Target, cytochrome c: MAGDGAAIARGAKLYAKHCAACHGARLEGQPNWKSPLPSGRLPAPPHDASGHTWHHPDGVLFRVTKEGAAAIVGGGYESDMPGFGEILGDEDIRAILAFIKSTWPERERAYQAEMSRREREKTQ

Starting design, a 66-residue minibinder: QPPYTRKQVREIVEYYHNMELDIYQVVHIGNKRGDLNLLKALRKEFPDFWDSTIEKNYQKFLEERR

Structure prediction before any mutation:
Amino acid sequence: MAGDGAAIARGAKLYAKHCAACHGARLEGQPNWKSPLPSGRLPAPPHDASGHTWHHPDGVLFRVTKEGAAAIVGGGYESDMPGFGEILGDEDIRAILAFIKSTWPERERAYQAEMSRREREKTQ
Amino acid sequence: QPPYTRKQVREIVEYYHNMELDIYQVVHIGNKRGDLNLLKALRKEFPDFWDSTIEKNYQKFLEERR
Repeated sequence: MAGDGAAIARGAKLYAKHCAACHGARLEGQPNWKSPLPSGRLPAPPHDASGHTWHHPDGVLFRVTKEGAAAIVGGGYESDMPGFGEILGDEDIRAILAFIKSTWPERERAYQAEMSRREREKTQ
Repeated sequence: QPPYTRKQVREIVEYYHNMELDIYQVVHIGNKRGDLNLLKALRKEFPDFWDSTIEKNYQKFLEERR
């Protein structure tokens, strides 16, 4: 999954362009990311092992990136994480996720891969 | 409003987990909605995930309601 060098390199460029301003050039997220900003919205979390991105399966990560957090959660949930589906194609989003996964230690990568496998089994 | 059962709290957490949210974000939702029973139940049921940051946000919520 995360071993496709061409996809990872493309994903790194797309991440720098579309994601890094909020999630950090080193995937470190914003300061105090678990606490709400004055706006009442949460800051961008890390995408590295210190955050929670690796807790979630591929389908979840893809949908949130494509549609945006407010659209997925519903119920008036406010978020600064927009949907990218109007400016990025599906393969662009997959490349970004491949890049993010490529930065994780083996333990986190393996855990997320297992969650993704279970998600595919539940949706069949 | 009645307290949440252990089963109800775990179902709520799983529901939001499928939307890319972790415990701290479920706490944030509870705070925004003023759902004290949810916050108490999350604090009780998931102590390993209830870090000092979440506790500070929870205490701030309690102060704002007083």

All structures and outcomes below came from a predictive model, not from experiment.

The site on the target had three parts. Histidines H52, H55 and H56 formed a polar cluster. V60, V64, I72, V73 and Y77 offered a largely hydrophobic surface, with acidic E78 nearby, and a loop presented W33, K34, S35, P36, G40 and L42. The binder met them mainly with the end of helix 1, the following loop and helix 2. Each mutant was built on the current lead, initially the starting design, and compared with it. Substitutions always refer to the binder.

## Mutant 1: D22A and N31I

Binder loop residue D22 lay against target H52 and hydrogen-bonded to target H55, while N31, in binder helix 2, had no lasting contact. The complex bearing D22A and N31I was predicted to be far looser, and the starting design remained the lead. The mutant could not be placed reliably on the target. Loss of the aspartate's hydrogen bond was a plausible cause, though the substitutions were not separated.

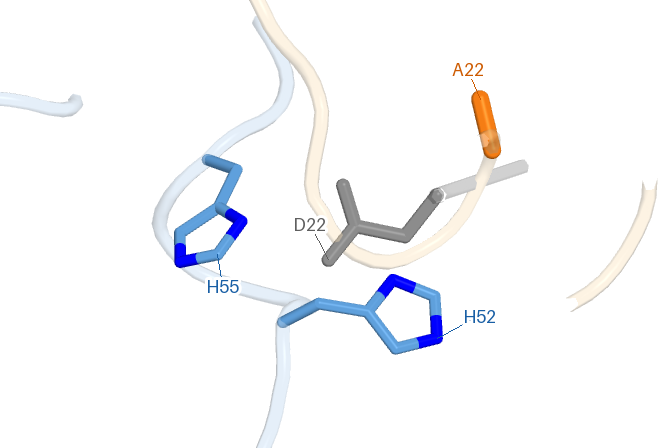
D22A overlaid on the earlier design's pose near target H52 and H55, with the old side chain gray, the new one orange and target residues blue. These views use one predicted model apiece and draw its polar contacts as dashes; only those that persist from model to model count as bonds in the text.

## Mutant 2: E20G

E20, in the same binder loop, rested on target H56, V60 and V64. Carrying E20G, the binder was expected to bind more readily, and this mutant became the current lead. The glycine only grazed target H56 and V60. Removing a carboxylate from beside the valines may have spared the cost of stripping water from a charge, or glycine may have let the loop settle more comfortably.

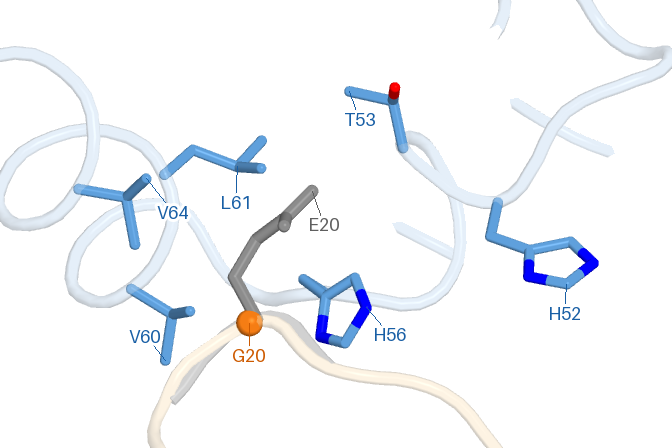
E20G near target H56, V60 and V64.

## Mutant 3: H17R and M19E

In binder helix 1, H17 hydrogen-bonded to the backbone of target H55 and leaned on target H56, while M19 covered target I72 and V73. With H17R and M19E present, the modelled hold loosened greatly, and neither was kept. R17 retained only the bond from its own backbone to target H56, E19 reached target I72 but not V73, and binder D22 lost its bond to target H55. Either losing the histidine ring or setting an acid against hydrophobic side chains could have been responsible.

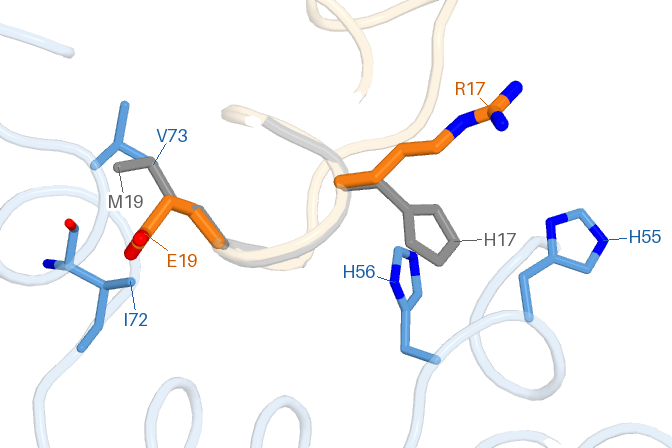
H17R and M19E with target H55, H56, I72 and V73.

## Mutant 4: F49E

F49 sat in a later binder loop and made no persistent contact with the target. When F49E was introduced, the computed complex was tighter, and the substitution joined the current lead. E49 likewise had no steady partner, although binder D22 now settled against target H56. The contacts gave no direct explanation, so the effect may have been indirect.

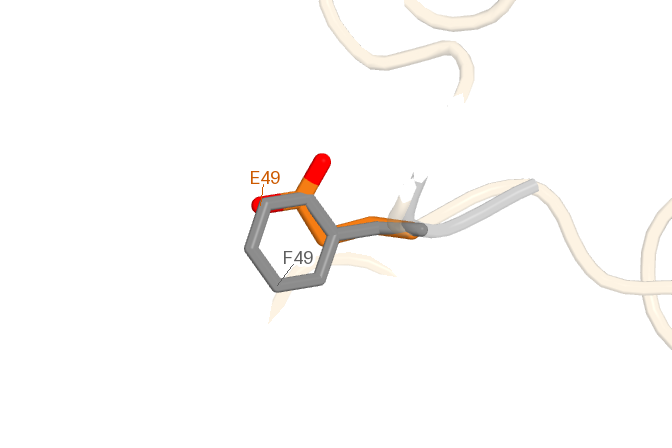
F49E, with no target residue near enough to be drawn.

## Mutant 5: H28N

H28, in binder helix 2, fitted against target P36 and L42 and hydrogen-bonded to the backbone of target G40. Grafting H28N onto the current lead loosened its predicted grip, and the mutant was set aside. N28 touched only target L42, and binder N57 lost its bond to target S35. The smaller amide apparently could not span this target loop as the ring had.

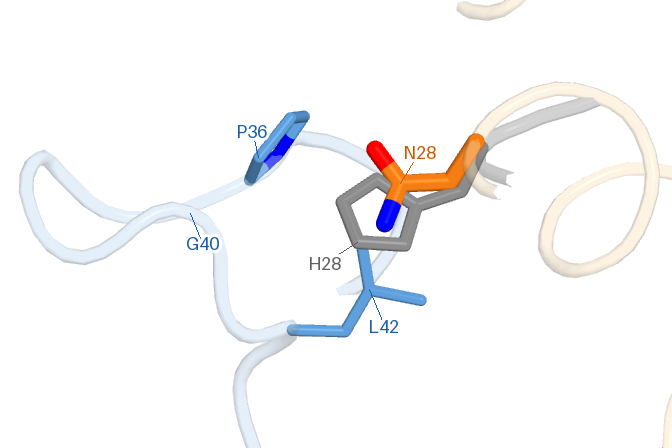
H28N beside target P36, G40 and L42.

## Mutant 6: N18D and D22E

N18, in binder helix 1, brushed target V60 and R63. Binder D22 by now contacted target H52 and hydrogen-bonded to target H55 and H56. In essence, N18D with D22E left predicted binding where it was, and the lead stood. D18 stayed peripheral and E22 kept the hydrogen bonds, suggesting that a longer carboxylate could serve. Elsewhere, binder Y24 gained a bond to target H52, binder H17 lost its bond to target H55, and binder L21 left target Y77.

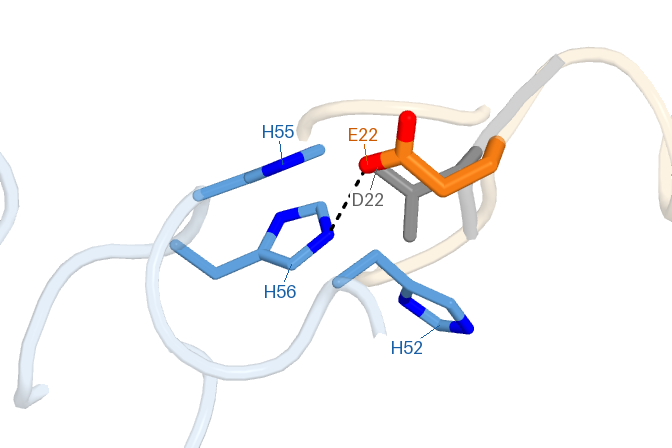
D22E among target H52, H55 and H56.

## Mutant 7: M19K and N31I

Binder M19 lay on target I72 and V73, whereas binder N31 had no regular partner. The complex formed with M19K and N31I was predicted to be tighter, and both entered the current lead. K19 preserved the packing and added a hydrogen bond to the backbone of target I72, while I31 made no steady contact. Lysine's hydrocarbon stem and amine tip offered a likely explanation, but a contribution from I31 could not be excluded. Its presence here also pointed to D22A as the liability in mutant 1.

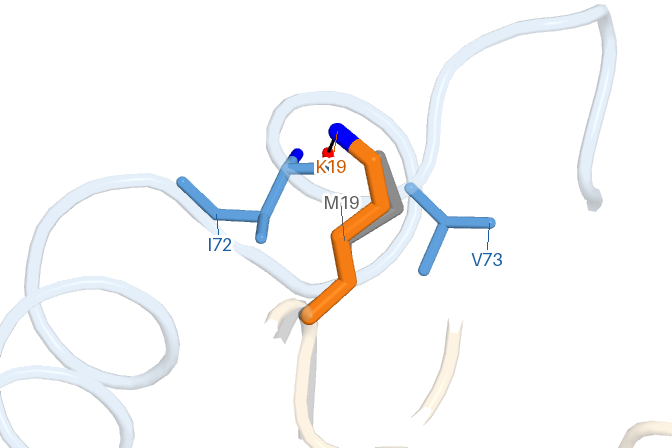
M19K with target I72 and V73.

## Mutant 8: L21M and Y24I

Binder loop residue L21 contacted target V73 and Y77, and Y24, in binder helix 2, nestled among target W33, K34, L42 and H52. Given L21M and Y24I, the binder was expected to bind less readily, and the pair was dropped. M21 kept the leucine's partners, but I24 reached only target W33 and K34. Binder K19 also slipped off target V73, and binder D22 lost its bond to target H55. The shorter reach of isoleucine seemed the likelier cause, though it was not tested alone.

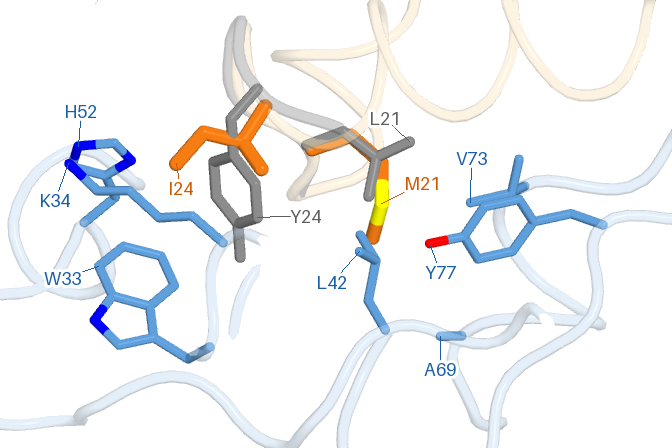
L21M and Y24I with target W33, K34, L42, H52, V73 and Y77.

## Mutant 9: H28K

Binder H28 still bridged target P36, G40 and L42. Once H28K was present, the computed hold loosened sharply, so the histidine stayed. K28 reproduced those contacts, including the backbone hydrogen bond, and they therefore did not explain the result. Binder N57, in helix 4, lost its bonds to target K34 and S35, hinting that the flexible lysine changed how the binder sat along this loop.

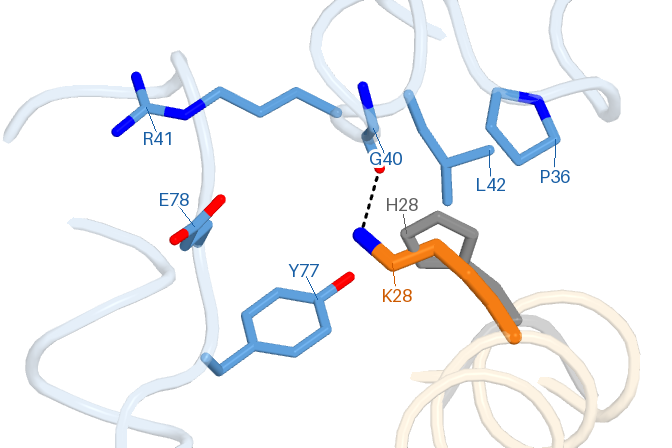
H28K near target P36, G40, R41 and L42.

## Mutant 10: H28L and K32L

Binder H28 bonded to the backbone of target G40, and one helical turn later K32 formed a salt bridge with target E78. When H28L and K32L were introduced, the modelled complex was far weaker, and the lead was unchanged. L28 still met target P36 and L42 but could not bond to G40, and L32 had no stable contact. Binder G20 and Y24 gained bonds to target H56 and H52, respectively, while binder D22 lost its bond to target H56. The lost polar interactions probably outweighed the gains, with each substitution's share unresolved.

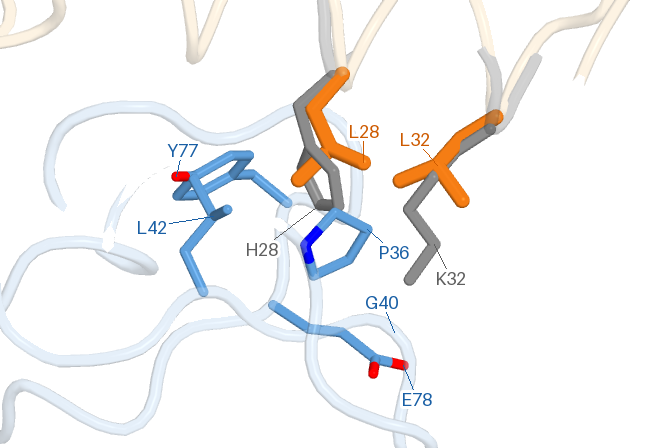
H28L and K32L with target P36, G40, L42 and E78.

## Mutant 11: L21V

Binder L21 extended from its loop to target V73 and Y77. Overall, L21V pushed predicted binding downward and was not retained. V21 merely skimmed target H56 and V73, and binder D22 lost its bond to target H55, although binder H17 gained contact there. Valine was presumably too short to reach across the hydrophobic surface.

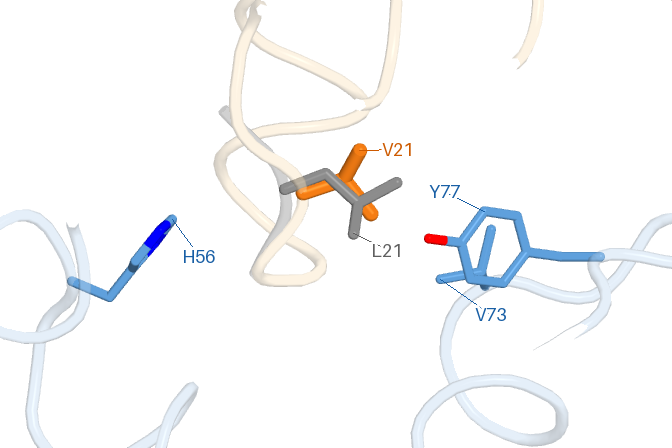
L21V near target H56, V73 and Y77.

## Mutant 12: Y24M and K32L

Binder Y24 touched target W33, K34, L42 and H52, and binder K32 paired with target E78. The complex bearing Y24M and K32L was predicted to be much looser, and neither was adopted. M24 missed target H52, L32 made only glancing contact with target G40, and binder L21 parted from target Y77. Losing the aromatic ring and losing the salt bridge may each have contributed.

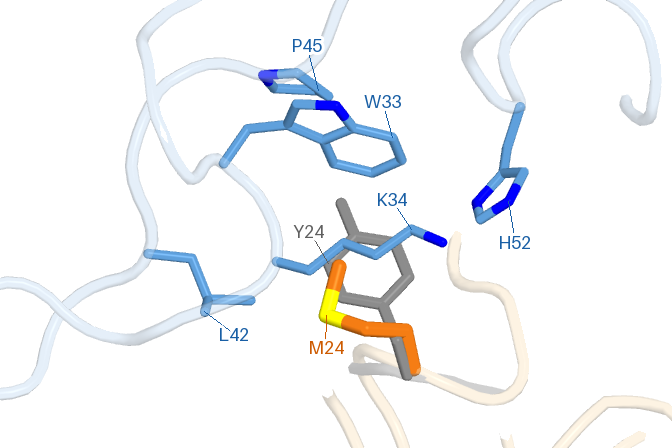
Y24M with target W33, K34, L42, P45 and H52.

## Mutant 13: H17R

Binder H17 lay against target H56 and bonded to the backbone of target H55. With H17R alone, the binder was expected to bind less readily, and the lead kept its histidine. R17 held only its backbone bond to target H56, and binder D22 lost its bond to that residue. A compact ring evidently suited this spot better than a long cation. The steeper fall of mutant 3 suggested an added cost from M19E, albeit on an earlier lead.

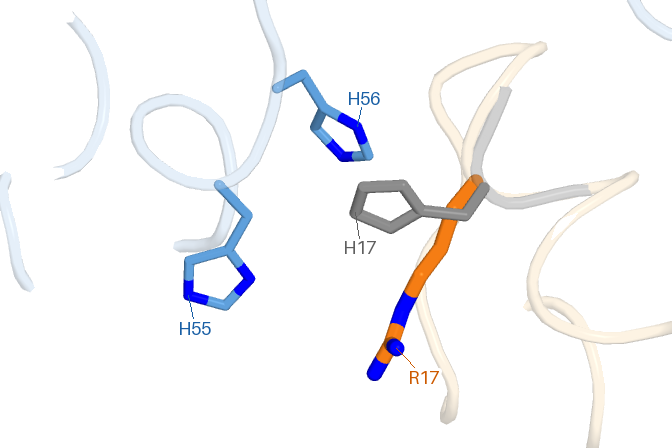
H17R beside target H55 and H56.

## Mutant 14: H28N and R33V

In binder helix 2, H28 engaged target P36, G40 and L42, while R33 had no consistent contact. Grafting H28N and R33V onto the current lead left its predicted grip about the same, and the lead stood. N28 again touched only target L42, V33 found no steady partner, and binder N57 lost its bond to the backbone of target K34. Because H28N alone had set back an earlier lead, R33V or the intervening substitutions may have compensated, but the contacts did not show how.

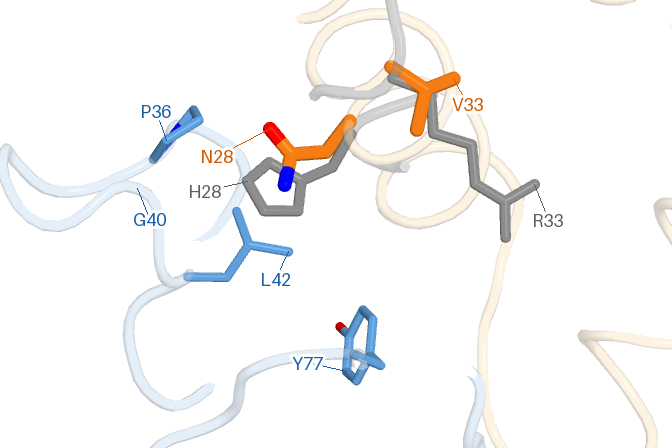
H28N and R33V with target P36, G40, L42 and Y77.

## Mutant 15: D22T

Binder D22 lay against target H52 and H56 and hydrogen-bonded to target H55 and H56. With D22T in place, the modelled hold loosened markedly, and the aspartate was retained. T22 kept only the contact with target H52. Together with the alanine and glutamate mutants, this suggested that the histidine cluster favored a carboxylate, which a neutral hydroxyl could not replace.

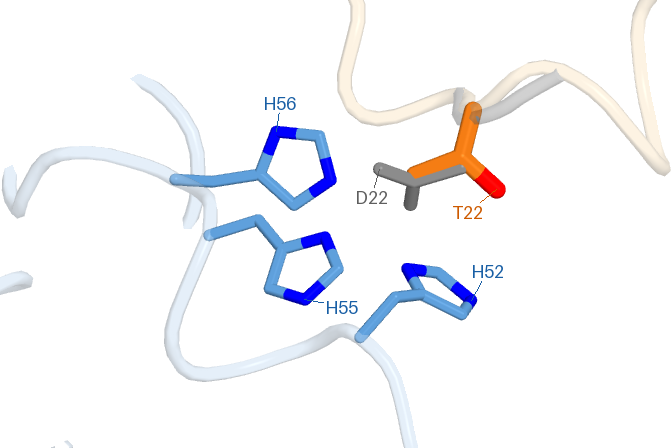
D22T among target H52, H55 and H56.

## Mutant 16: Y24M

Binder Y24 spanned from target W33, K34 and L42 to target H52. When Y24M was introduced alone, the computed complex was weaker, and the tyrosine stayed. M24 maintained the loop contacts but, like isoleucine, missed target H52, so the ring's reach probably mattered. The larger decline of mutant 12, built on the same lead, implied a further penalty from K32L.

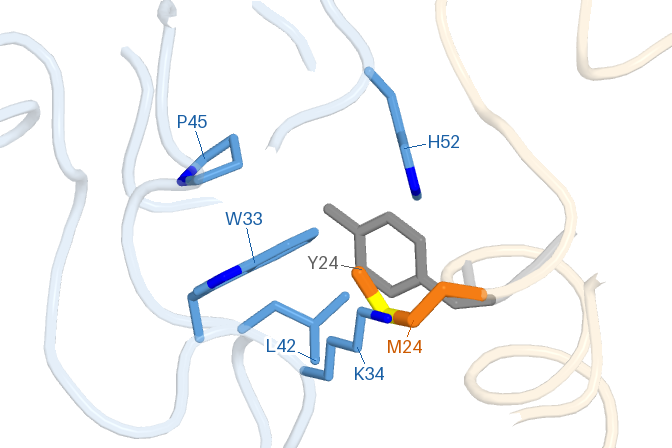
Y24M near target W33, K34, L42, P45 and H52.

## Mutant 17: K19Y

Binder K19 ran along target I72 and V73 and bonded to the I72 backbone. On balance, K19Y moved predicted binding downward and was not carried forward. Y19 preserved the packing without the hydrogen bond, supporting the inference that lysine's amine added something that hydrophobic contact alone did not.

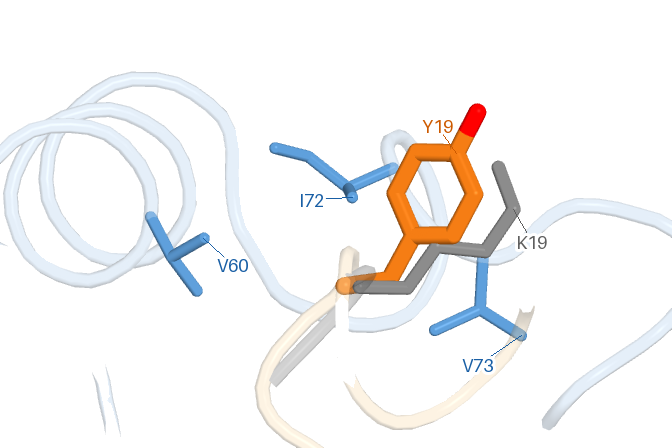
K19Y with target V60, I72 and V73.

## The final design and the target's preferences

The best design was mutant 7, which carried M19K, E20G, N31I and F49E. It was predicted to bind far better than the starting design, with a confidently modelled interface.

Final sequence: QPPYTRKQVREIVEYYHNKGLDIYQVVHIGIKRGDLNLLKALRKEFPDEWDSTIEKNYQKFLEERR

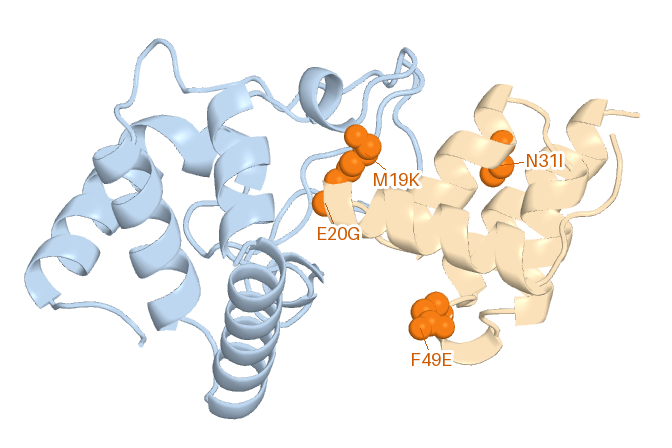
The whole final complex, with the target pale blue, the binder pale orange and side chains that differ from the start as orange spheres.

At the target's histidine cluster, the predictions favored histidine at binder position 17 and a carboxylate at 22. Along the hydrophobic surface, they favored lysine at binder position 19, glycine over glutamate at 20, and a nonpolar side chain with leucine's reach at 21. In binder helix 2, they favored tyrosine at 24 to link the target's loop with its H52, histidine at 28 to fit target P36, G40 and L42, and lysine at 32 opposite target E78. Binder Y16, Q25, I29, D51, T53 and N57 completed the interface but were never varied, and glutamate was preferred to phenylalanine at 49 without any steady contact.

The changes to avoid, by the same predictions, were neutralizing binder position 22 or 32, shortening 21, placing tyrosine or probably an acid at 19, and replacing the rings at 17, 24 or 28, although asparagine at 28 was tolerated in one combination. The favored side chains often combined close packing with a well-placed polar group, several of them bonding to the target's backbone.